# Reading an interface: a minibinder on an N-acetyltransferase domain

One phenylalanine gives this site its character: a greasy aromatic ring on a target helix, with more phenylalanines close by and acidic residues around them. The target is an N-acetyltransferase domain-containing protein from Erysiphaceae, a member of a family that moves acetyl groups from acetyl-CoA onto other molecules. The binder is a 65-residue minibinder. The structures and the outcomes described here alike are a computer model's opinion of the interface; none is a laboratory measurement.

Target sequence: MTSAIGSAEINIRPAETKDVESICSMLRNTFTHTFGHTVPDEDLEHFLQEAYNTQAINAELMDPATTSLVAEDPCQPGNIIGFAQLLRGSSDKEPCMKDTEKAVEMHRMYVDTNFHKKGIGSRFMKELERIAKDEGFLVMWLGVDEYHPYAKDVYRRWGYERVGRHPFKMGNCIQYDWVVRKQL

Starting binder sequence: MEESVKVNMRVIERKDGFLFRFEFRGKEFRLRVKVKKEELPRVIRLFYRFLLSNARNLDFEVTFE

Predicted structure:
Amino acid sequence: MTSAIGSAEINIRPAETKDVESICSMLRNTFTHTFGHTVPDEDLEHFLQEAYNTQAINAELMDPATTSLVAEDPCQPGNIIGFAQLLRGSSDKEPCMKDTEKAVEMHRMYVDTNFHKKGIGSRFMKELERIAKDEGFLVMWLGVDEYHPYAKDVYRRWGYERVGRHPFKMGNCIQYDWVVRKQL
Amino acid sequence: MEESVKVNMRVIERKDGFLFRFEFRGKEFRLRVKVKKEELPRVIRLFYRFLLSNARNLDFEVTFE
């Protein structure tokens, strides 16, 4: 029993209040890793204290509109290495989804860069789809960055297909995210 | 969670990069972003994605100055 501890599988489970500090830390570290040497630490810290504070994250976990999952490092219990979220009630505000019955959004998904390529994203997606289906949702959808080199291939492998685009203005240009969906 | 959030990010070119100015949750933020101009759209899109995590519905626009 004790000799097998170091081989434990990554644990994916519902997020709990006890996870809030580790979730905040993981999200802030993900942001900082992304922007590491491009933005001064003091500028980042000021913003991250507002964006990812324990009160805000706890409020999200308690919000009945969301379902949140964490991935926990089996070698360091309590250390959150992934976070993913289902959001209810957002489909009516997405034009290409507004008339779709029983649709739900995969709102966000983050995996610690040191744990990439271990199937955590796929496991998150499968579990969120299972939860959505069990609640009677018929369709799951998400926004996908149009310019991410691999995002299209990943979501196609998960069974998602493009149904439209979500625009936002960037100066005089219109930028797009793809909207992709899957029958559950 | 807020029902809707509107963010107009002002991006100002500087000698060594860019300044991102925006209001979020009633507070103003100024981020000095040191990246090459060709990387700017990717960095903005990445920031956009982090902001989405803090809103049920995000109305996002970028203005270049």

That phenylalanine is target F47. The binder has an F47 and an E50 of its own, as does the target, so watch whose residue is meant. In the starting design, binder F22 and F29, on neighboring strands, pack on target F47, and so do F47 and L51 from the binder's helix. The same helix lies along target F31 and F35. Farther along, binder R45 pairs with target D145 and D177, while Y48 and F60 cover target F168. Each mutant below is compared with the parent, the best design so far.

## The helix beside F31 and F35

A change is made to the binder: R30E + F50H. The predicted outcome for binding is no change. R30, on strand 3, hardly meets target D43, and E30 meets it no more. F50, on the helix, packs among target T30, F31, F35 and Y52; H50 keeps only the two phenylalanines. Histidine is smaller and more polar but still aromatic, which may be why it holds on to them. The starting design remains the parent.

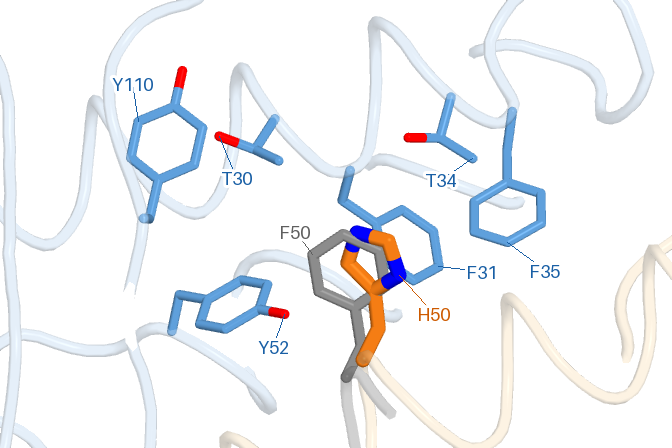
Close-up of F50H near target F31, F35 and Y52, with the old side chain in gray, the new one in orange and the target's residues in blue. Dashes in these pictures mark polar contacts in a single prediction; the text follows the consensus of the predictions, so the two can differ.

The predicted interaction between the target and the V43F + N54L variant benefits. Both positions are on the helix. V43 packs on target F35, and F43 reaches V39 as well. N54 has only slight contact with target A51 and Y52, whereas L54 packs on both. Binder L31 also picks up V39. A likely reason is that larger hydrophobic side chains cover more of a hydrophobic surface, though the pair doesn't show which mutation matters more. This mutant becomes the parent.

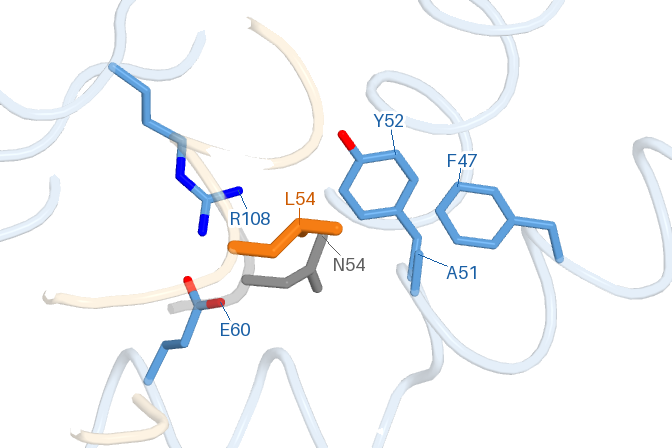
Close-up of N54L with target F47, A51 and Y52.

## Two strands over F47

If F22M + F29D is introduced, the predicted verdict for binding will be impairment, and a large one. In the parent, F22 on strand 2 packs on target F47, and F29 on strand 3 packs on H46, F47 and E50. In the mutant, the model no longer settles on a placement for either new side chain. The aspartate is the likelier problem: it brings a negative charge to a greasy ring and to target E50, which is also negative. Still, the methionine arrives at the same time and can't be cleared. The parent stays as it was.

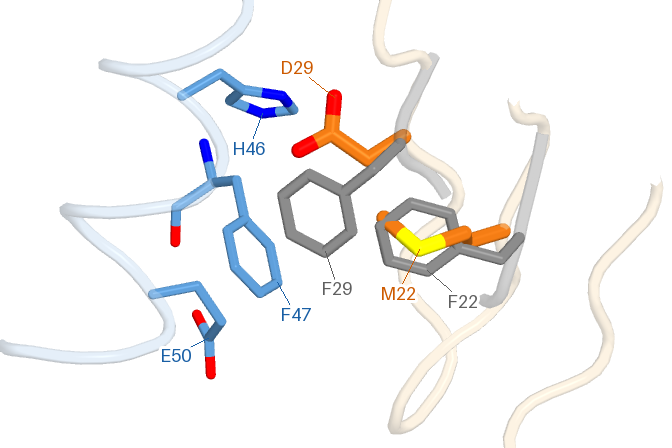
Close-up of F22M + F29D, the variant laid onto the earlier design's pose, with target H46, F47 and E50.

## The helix end near Y110 and R108

If F50E + S53G is engineered into this binder, the target is predicted to find it a tighter partner. F50 packs on target T30, F31, T34 and F35. E50 keeps F31 and F35 and adds hydrogen bonds to Y52 and Y110. S53, one turn along, packs on target R108 and hydrogen-bonds to Y110. G53 gives up both contacts but keeps its backbone hydrogen bonds to H107 and R108. Glutamate probably suits position 50 because its polar end can bond with the tyrosine hydroxyls nearby. The two mutations come together, so the credit is shared. This mutant is the new parent.

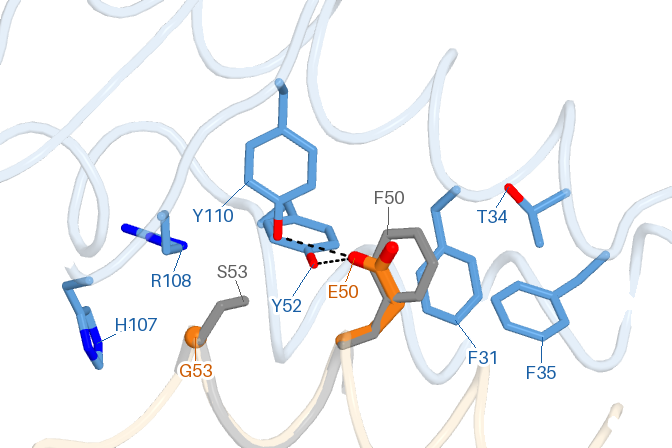
Close-up of F50E + S53G with target F31, F35, Y52, H107, R108 and Y110.

Re: L46R + G53S on this binder, it is predicted to bind the target just like the parent. L46, on the helix, packs on target F35. R46 still does, and it adds packing on T34 and a hydrogen bond to that residue's backbone. S53 recovers the contacts with R108 and Y110 while keeping the backbone bonds. Binder L31 gains T38 and F47, and R25 loses its packing on target E50. Here is a useful caution: a longer list of contacts need not mean a better prediction, and nothing in the contacts says why these add so little. The parent is kept, with L46 and G53.

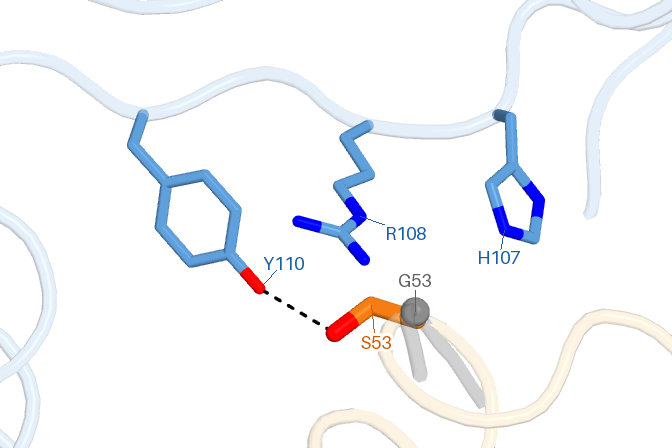
Close-up of G53S with target H107, R108 and Y110.

## The N-terminal loop and strand 3

It is E2L + F29I whose consequences for binding are reported here: binding is predicted to improve. E2, in the N-terminal loop, has no lasting contact with the target. L2 packs on target E60 and L87, and its backbone hydrogen-bonds to D63. On strand 3, I29 keeps F47 but lets go of H46 and E50. Nearby, M1 reaches D63, R25 swaps its packing on E50 for a hydrogen bond to the backbone of A51, and E61 forms a salt bridge with target K169; R56 loses L87. One plausible reason is that leucine removes a negative charge from a spot beside acidic E60 and D63. The isoleucine's share is unresolved. This mutant becomes the parent.

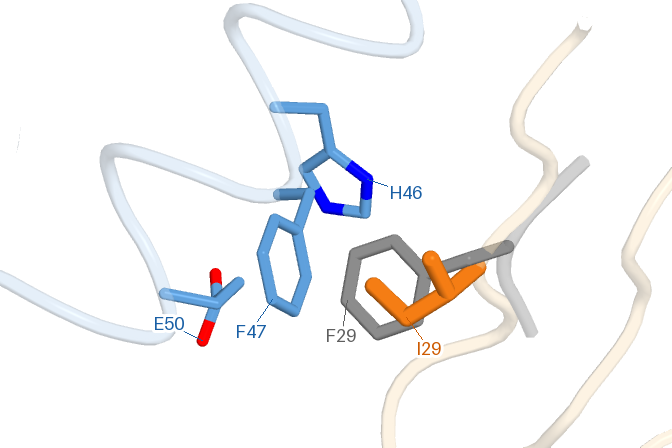
Close-up of F29I with target H46, F47 and E50.

## The start of the helix and the F168 side

A change is made to the binder: V35I + P41E. The predicted outcome for binding is a decline, and a large one. V35, in the loop before the helix, packs on target H37; I35 packs on T38 instead. P41, at the helix start, only grazes M170, and E41 only grazes C173 and Q175. Two salt bridges disappear, binder R42 with target D145 and binder E61 with target K169. These are modest shifts for so large a drop, and the contacts don't really explain it. The parent is unchanged.

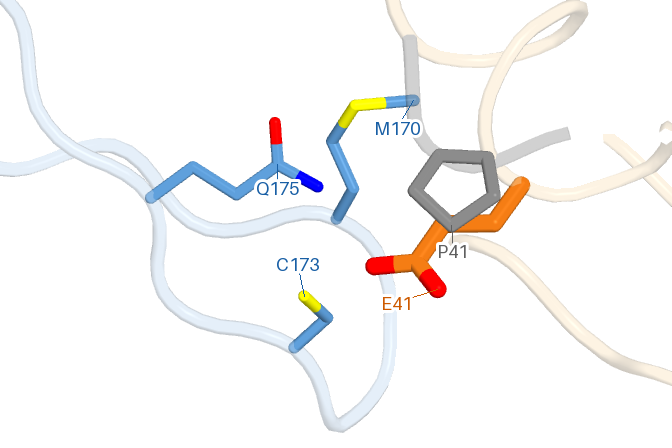
Close-up of P41E with target M170, C173 and Q175.

The predicted interaction between the target and the Y48I + F60K variant suffers. Y48, on the helix, hydrogen-bonds to target H166 and packs on F168. I48 makes no lasting contact at all. K60, on strand 4, still packs on F168, as F60 does, and takes up a hydrogen bond to H166. Binder E50 loses its bond to Y52. The weak point is probably position 48, since isoleucine has no polar group with which to bond to the histidine, but the lysine isn't excluded. The parent holds its place.

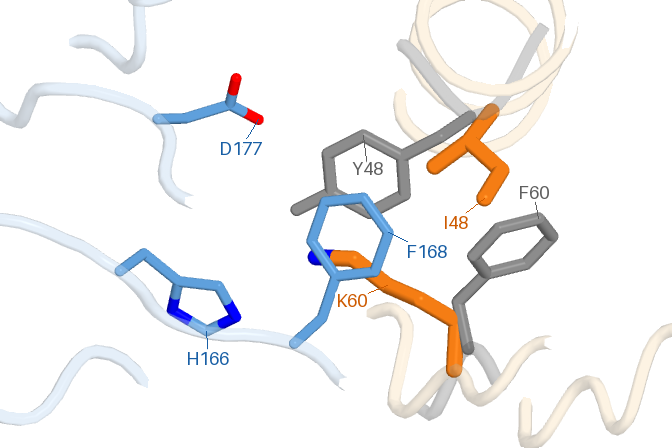
Close-up of Y48I + F60K with target H166, F168 and D177.

If K15E + V35I is introduced, the predicted verdict for binding will be no change. Position 15, in a loop, has no lasting target contact with either residue. I35 again moves from H37 to T38, and the R42–D145 and E61–K169 salt bridges vanish again. This time nothing is lost overall, so neither the isoleucine nor those missing bridges seems enough to explain the fall of V35I + P41E. The parent carries on.

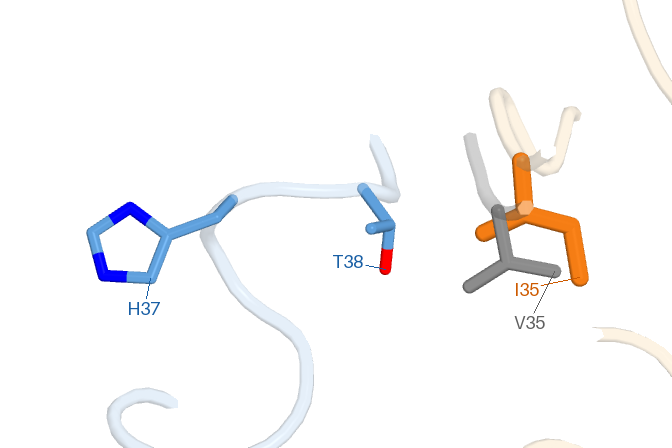
Close-up of V35I with target H37 and T38.

## The edge by K93 and the arginine by D145

If S4D + R30E is engineered into this binder, the target is predicted to find it an unchanged partner. S4, in the N-terminal loop, touches nothing steadily; D4 packs on target K93 and forms a salt bridge with it. E30, like R30, has only slight contact with D43. R49 loses a hydrogen bond to the backbone of G143. Opposite charges account for the new bridge, but it appears to be worth little. The parent remains.

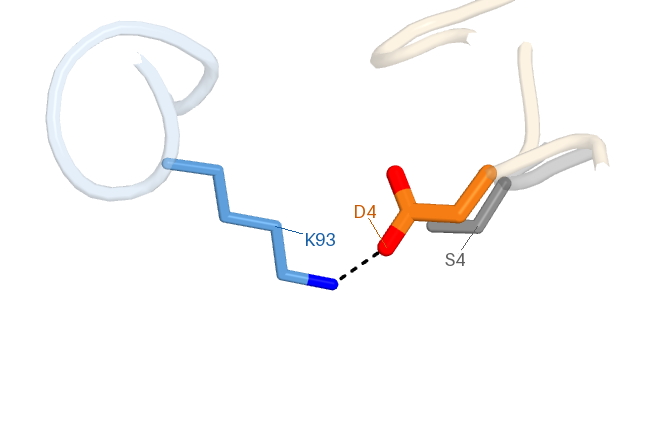
Close-up of S4D with target K93.

Re: L2E + R45S on this binder, it is predicted to bind the target more loosely. E2 loses L2's packing on target E60 and L87 and its backbone bond to D63, though M1 takes over contacts with E60 and D63 and adds H107. On the helix, R45 holds salt bridges to D145 and D177, hydrogen bonds to Q175 and to the backbone of Y176, and packing on Y147. S45 keeps only Y147. E61 also loses its bridge to K169. Serine has no charge to offer the two aspartates, a likely part of the cost, but the loss at position 2 may contribute too. The parent keeps L2 and R45.

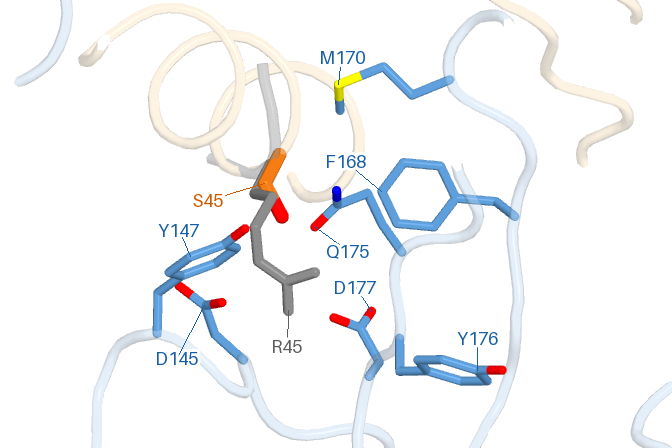
Close-up of R45S with target D145, Y147, Q175, Y176 and D177.

## Strand 3 over F47, D43 and V39

It is I29H + G53S whose consequences for binding are reported here: binding is predicted to worsen. H29 still packs on target F47 and adds E50. S53 keeps the backbone bonds to H107 and R108 and adds packing on R108. R25 loses its bond to the backbone of A51. The histidine is the likelier cause, being more polar than isoleucine against a greasy ring; G53S cost nothing when paired with L46R. The parent stands.

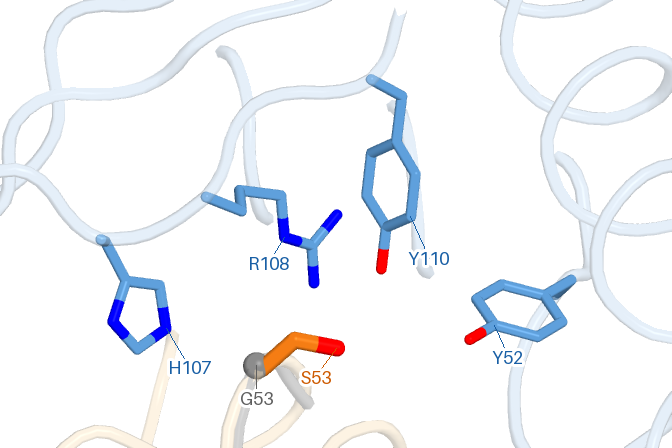
Close-up of G53S with target Y52, H107, R108 and Y110.

A change is made to the binder: L31M + P41E. The predicted outcome for binding is no change. L31 packs on target T38, L44 and F47, while M31 turns to V39 and D43. E41 now packs on M170 and Q175 and hydrogen-bonds to Q175. L54 gains F47, and E61 loses K169. Methionine is about as hydrophobic as leucine, which may be why the swap is tolerated. P41E is harmless here, so the large drop of V35I + P41E stays unexplained. The parent is retained.

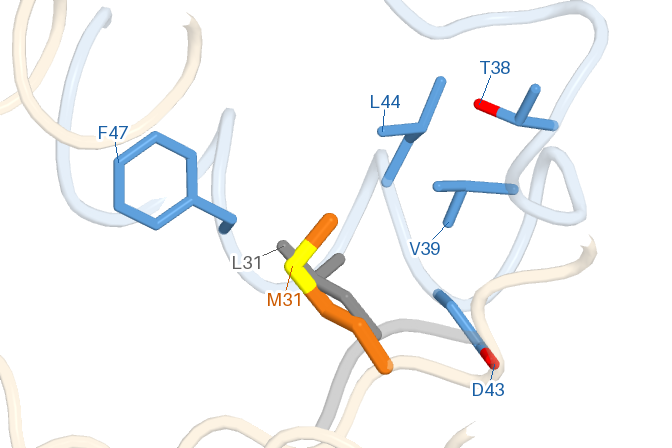
Close-up of L31M with target T38, V39, D43, L44 and F47.

## K93 once more, then L31 and Y48

The predicted interaction between the target and the S4D + K37E variant is unaffected. D4 forms its salt bridge with target K93 again. Position 37, on the helix, has no lasting contact before or after. As before, the bridge to K93 seems to add little by itself. The parent doesn't change.

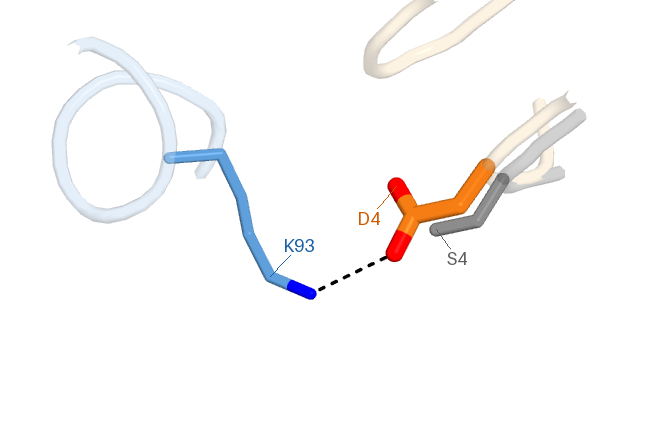
Close-up of S4D with target K93.

If L31Q + Y48W is introduced, the predicted verdict for binding will be impairment, again a large one. Q31 gives up T38, L44 and F47 for packing on D43 and a hydrogen bond to its backbone. W48 packs on F168 but loses the bond to H166. In the N-terminal loop, M1 loses D63, and L2 loses E60 and L87. P41 gains C173 and Q175, and R45 gains F168, without rescuing the result. Polar glutamine is probably a poor stand-in for leucine beside L44 and F47, though the tryptophan may share the blame. The parent is kept.

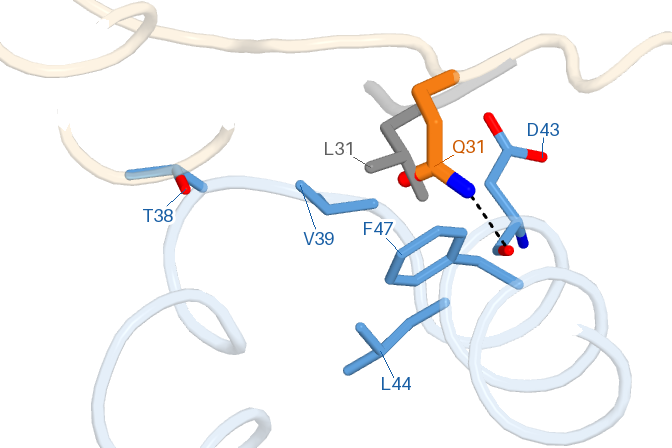
Close-up of L31Q with target T38, V39, D43, L44 and F47.

## The chain start, H37 and H166

If M1F + V35L is engineered into this binder, the target is predicted to find it an unchanged partner. M1 packs on target D63; F1 instead makes a backbone-to-backbone hydrogen bond with A59. L35 packs on H37 just as V35 does, and V33 joins it there. Leucine and valine are both hydrophobic, so one plausibly replaces the other. The parent remains in place.

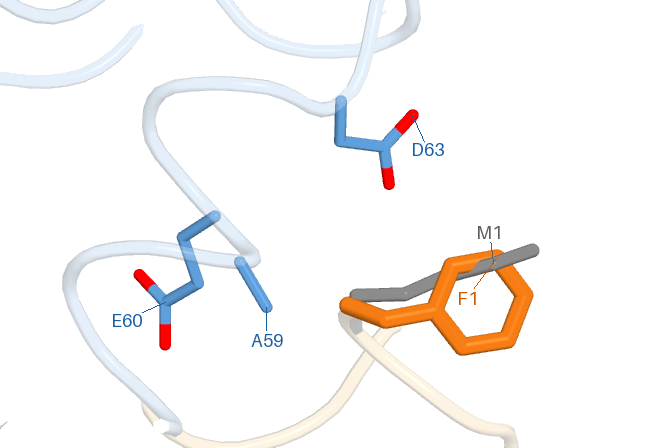
Close-up of M1F with target A59, E60 and D63.

Re: L31I + Y48A on this binder, it is predicted to bind the target far more loosely. I31 keeps F47 and gains V39 but loses T38 and L44. A48 still packs on F168 but can't bond to H166. M1 loses D63, and E61 loses K169. Alanine is small and has no polar group, a likely weakness at position 48, though the change at 31 can't be separated from it. The parent is therefore the final design.

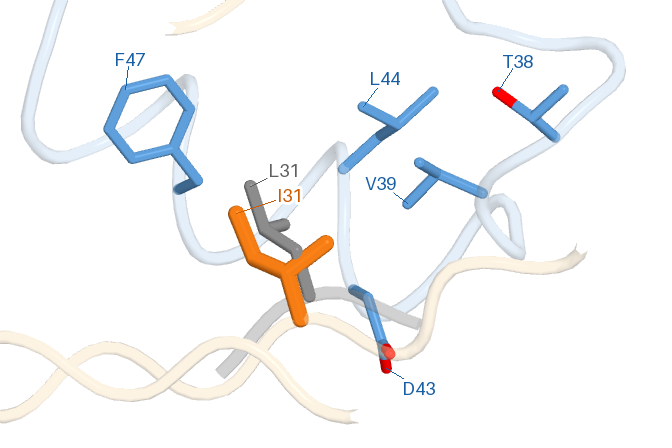
Close-up of L31I with target T38, V39, D43, L44 and F47.

## The complete complex

The best design overall is the one reached with E2L + F29I, on top of V43F + N54L and F50E + S53G. It is predicted to bind far better than the starting design.

Final binder sequence: MLESVKVNMRVIERKDGFLFRFEFRGKEIRLRVKVKKEELPRFIRLFYRELLGLARNLDFEVTFE

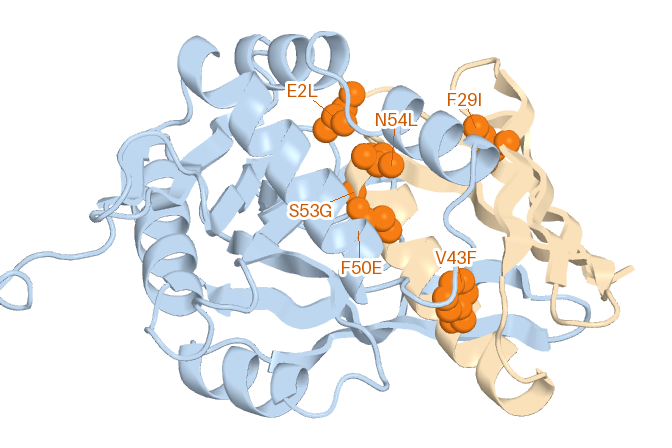
The whole final complex, with the target in pale blue, the binder in pale orange and the side chains that differ from the start as orange spheres.

## What this target wants from a binder

Over target F47, the predictions favor hydrophobic side chains. Position 29 does well with isoleucine; histidine and aspartate both appear in weaker mutants, the aspartate in a much weaker one. Position 31 accepts leucine or methionine, while glutamine and isoleucine appear only in large declines that also alter Y48.

Along the helix, phenylalanine at 43 and leucine at 54 suit F35, V39, A51 and Y52, at least as a pair. Position 50 favors a side chain that can lie on F31 and F35 while bonding to Y52 and Y110, as glutamate does. Position 53 seems to take glycine or serine, since its backbone bonds to H107 and R108 survive either way.

On the far side, Y48 looks worth keeping: isoleucine, tryptophan and alanine each lose the bond to H166, and each appears in a weaker mutant, always beside a second mutation. R45 offers positive charge to D145 and D177, and its one replacement, made along with L2E, is predicted to be worse.

Near E60, D63 and L87, leucine at position 2 is favored over glutamate, though both comparisons involve a second mutation. What the predictions advise against is acid or extra polarity against the greasy center, and trusting a new contact for its own sake: the salt bridge to K93 forms twice and changes nothing.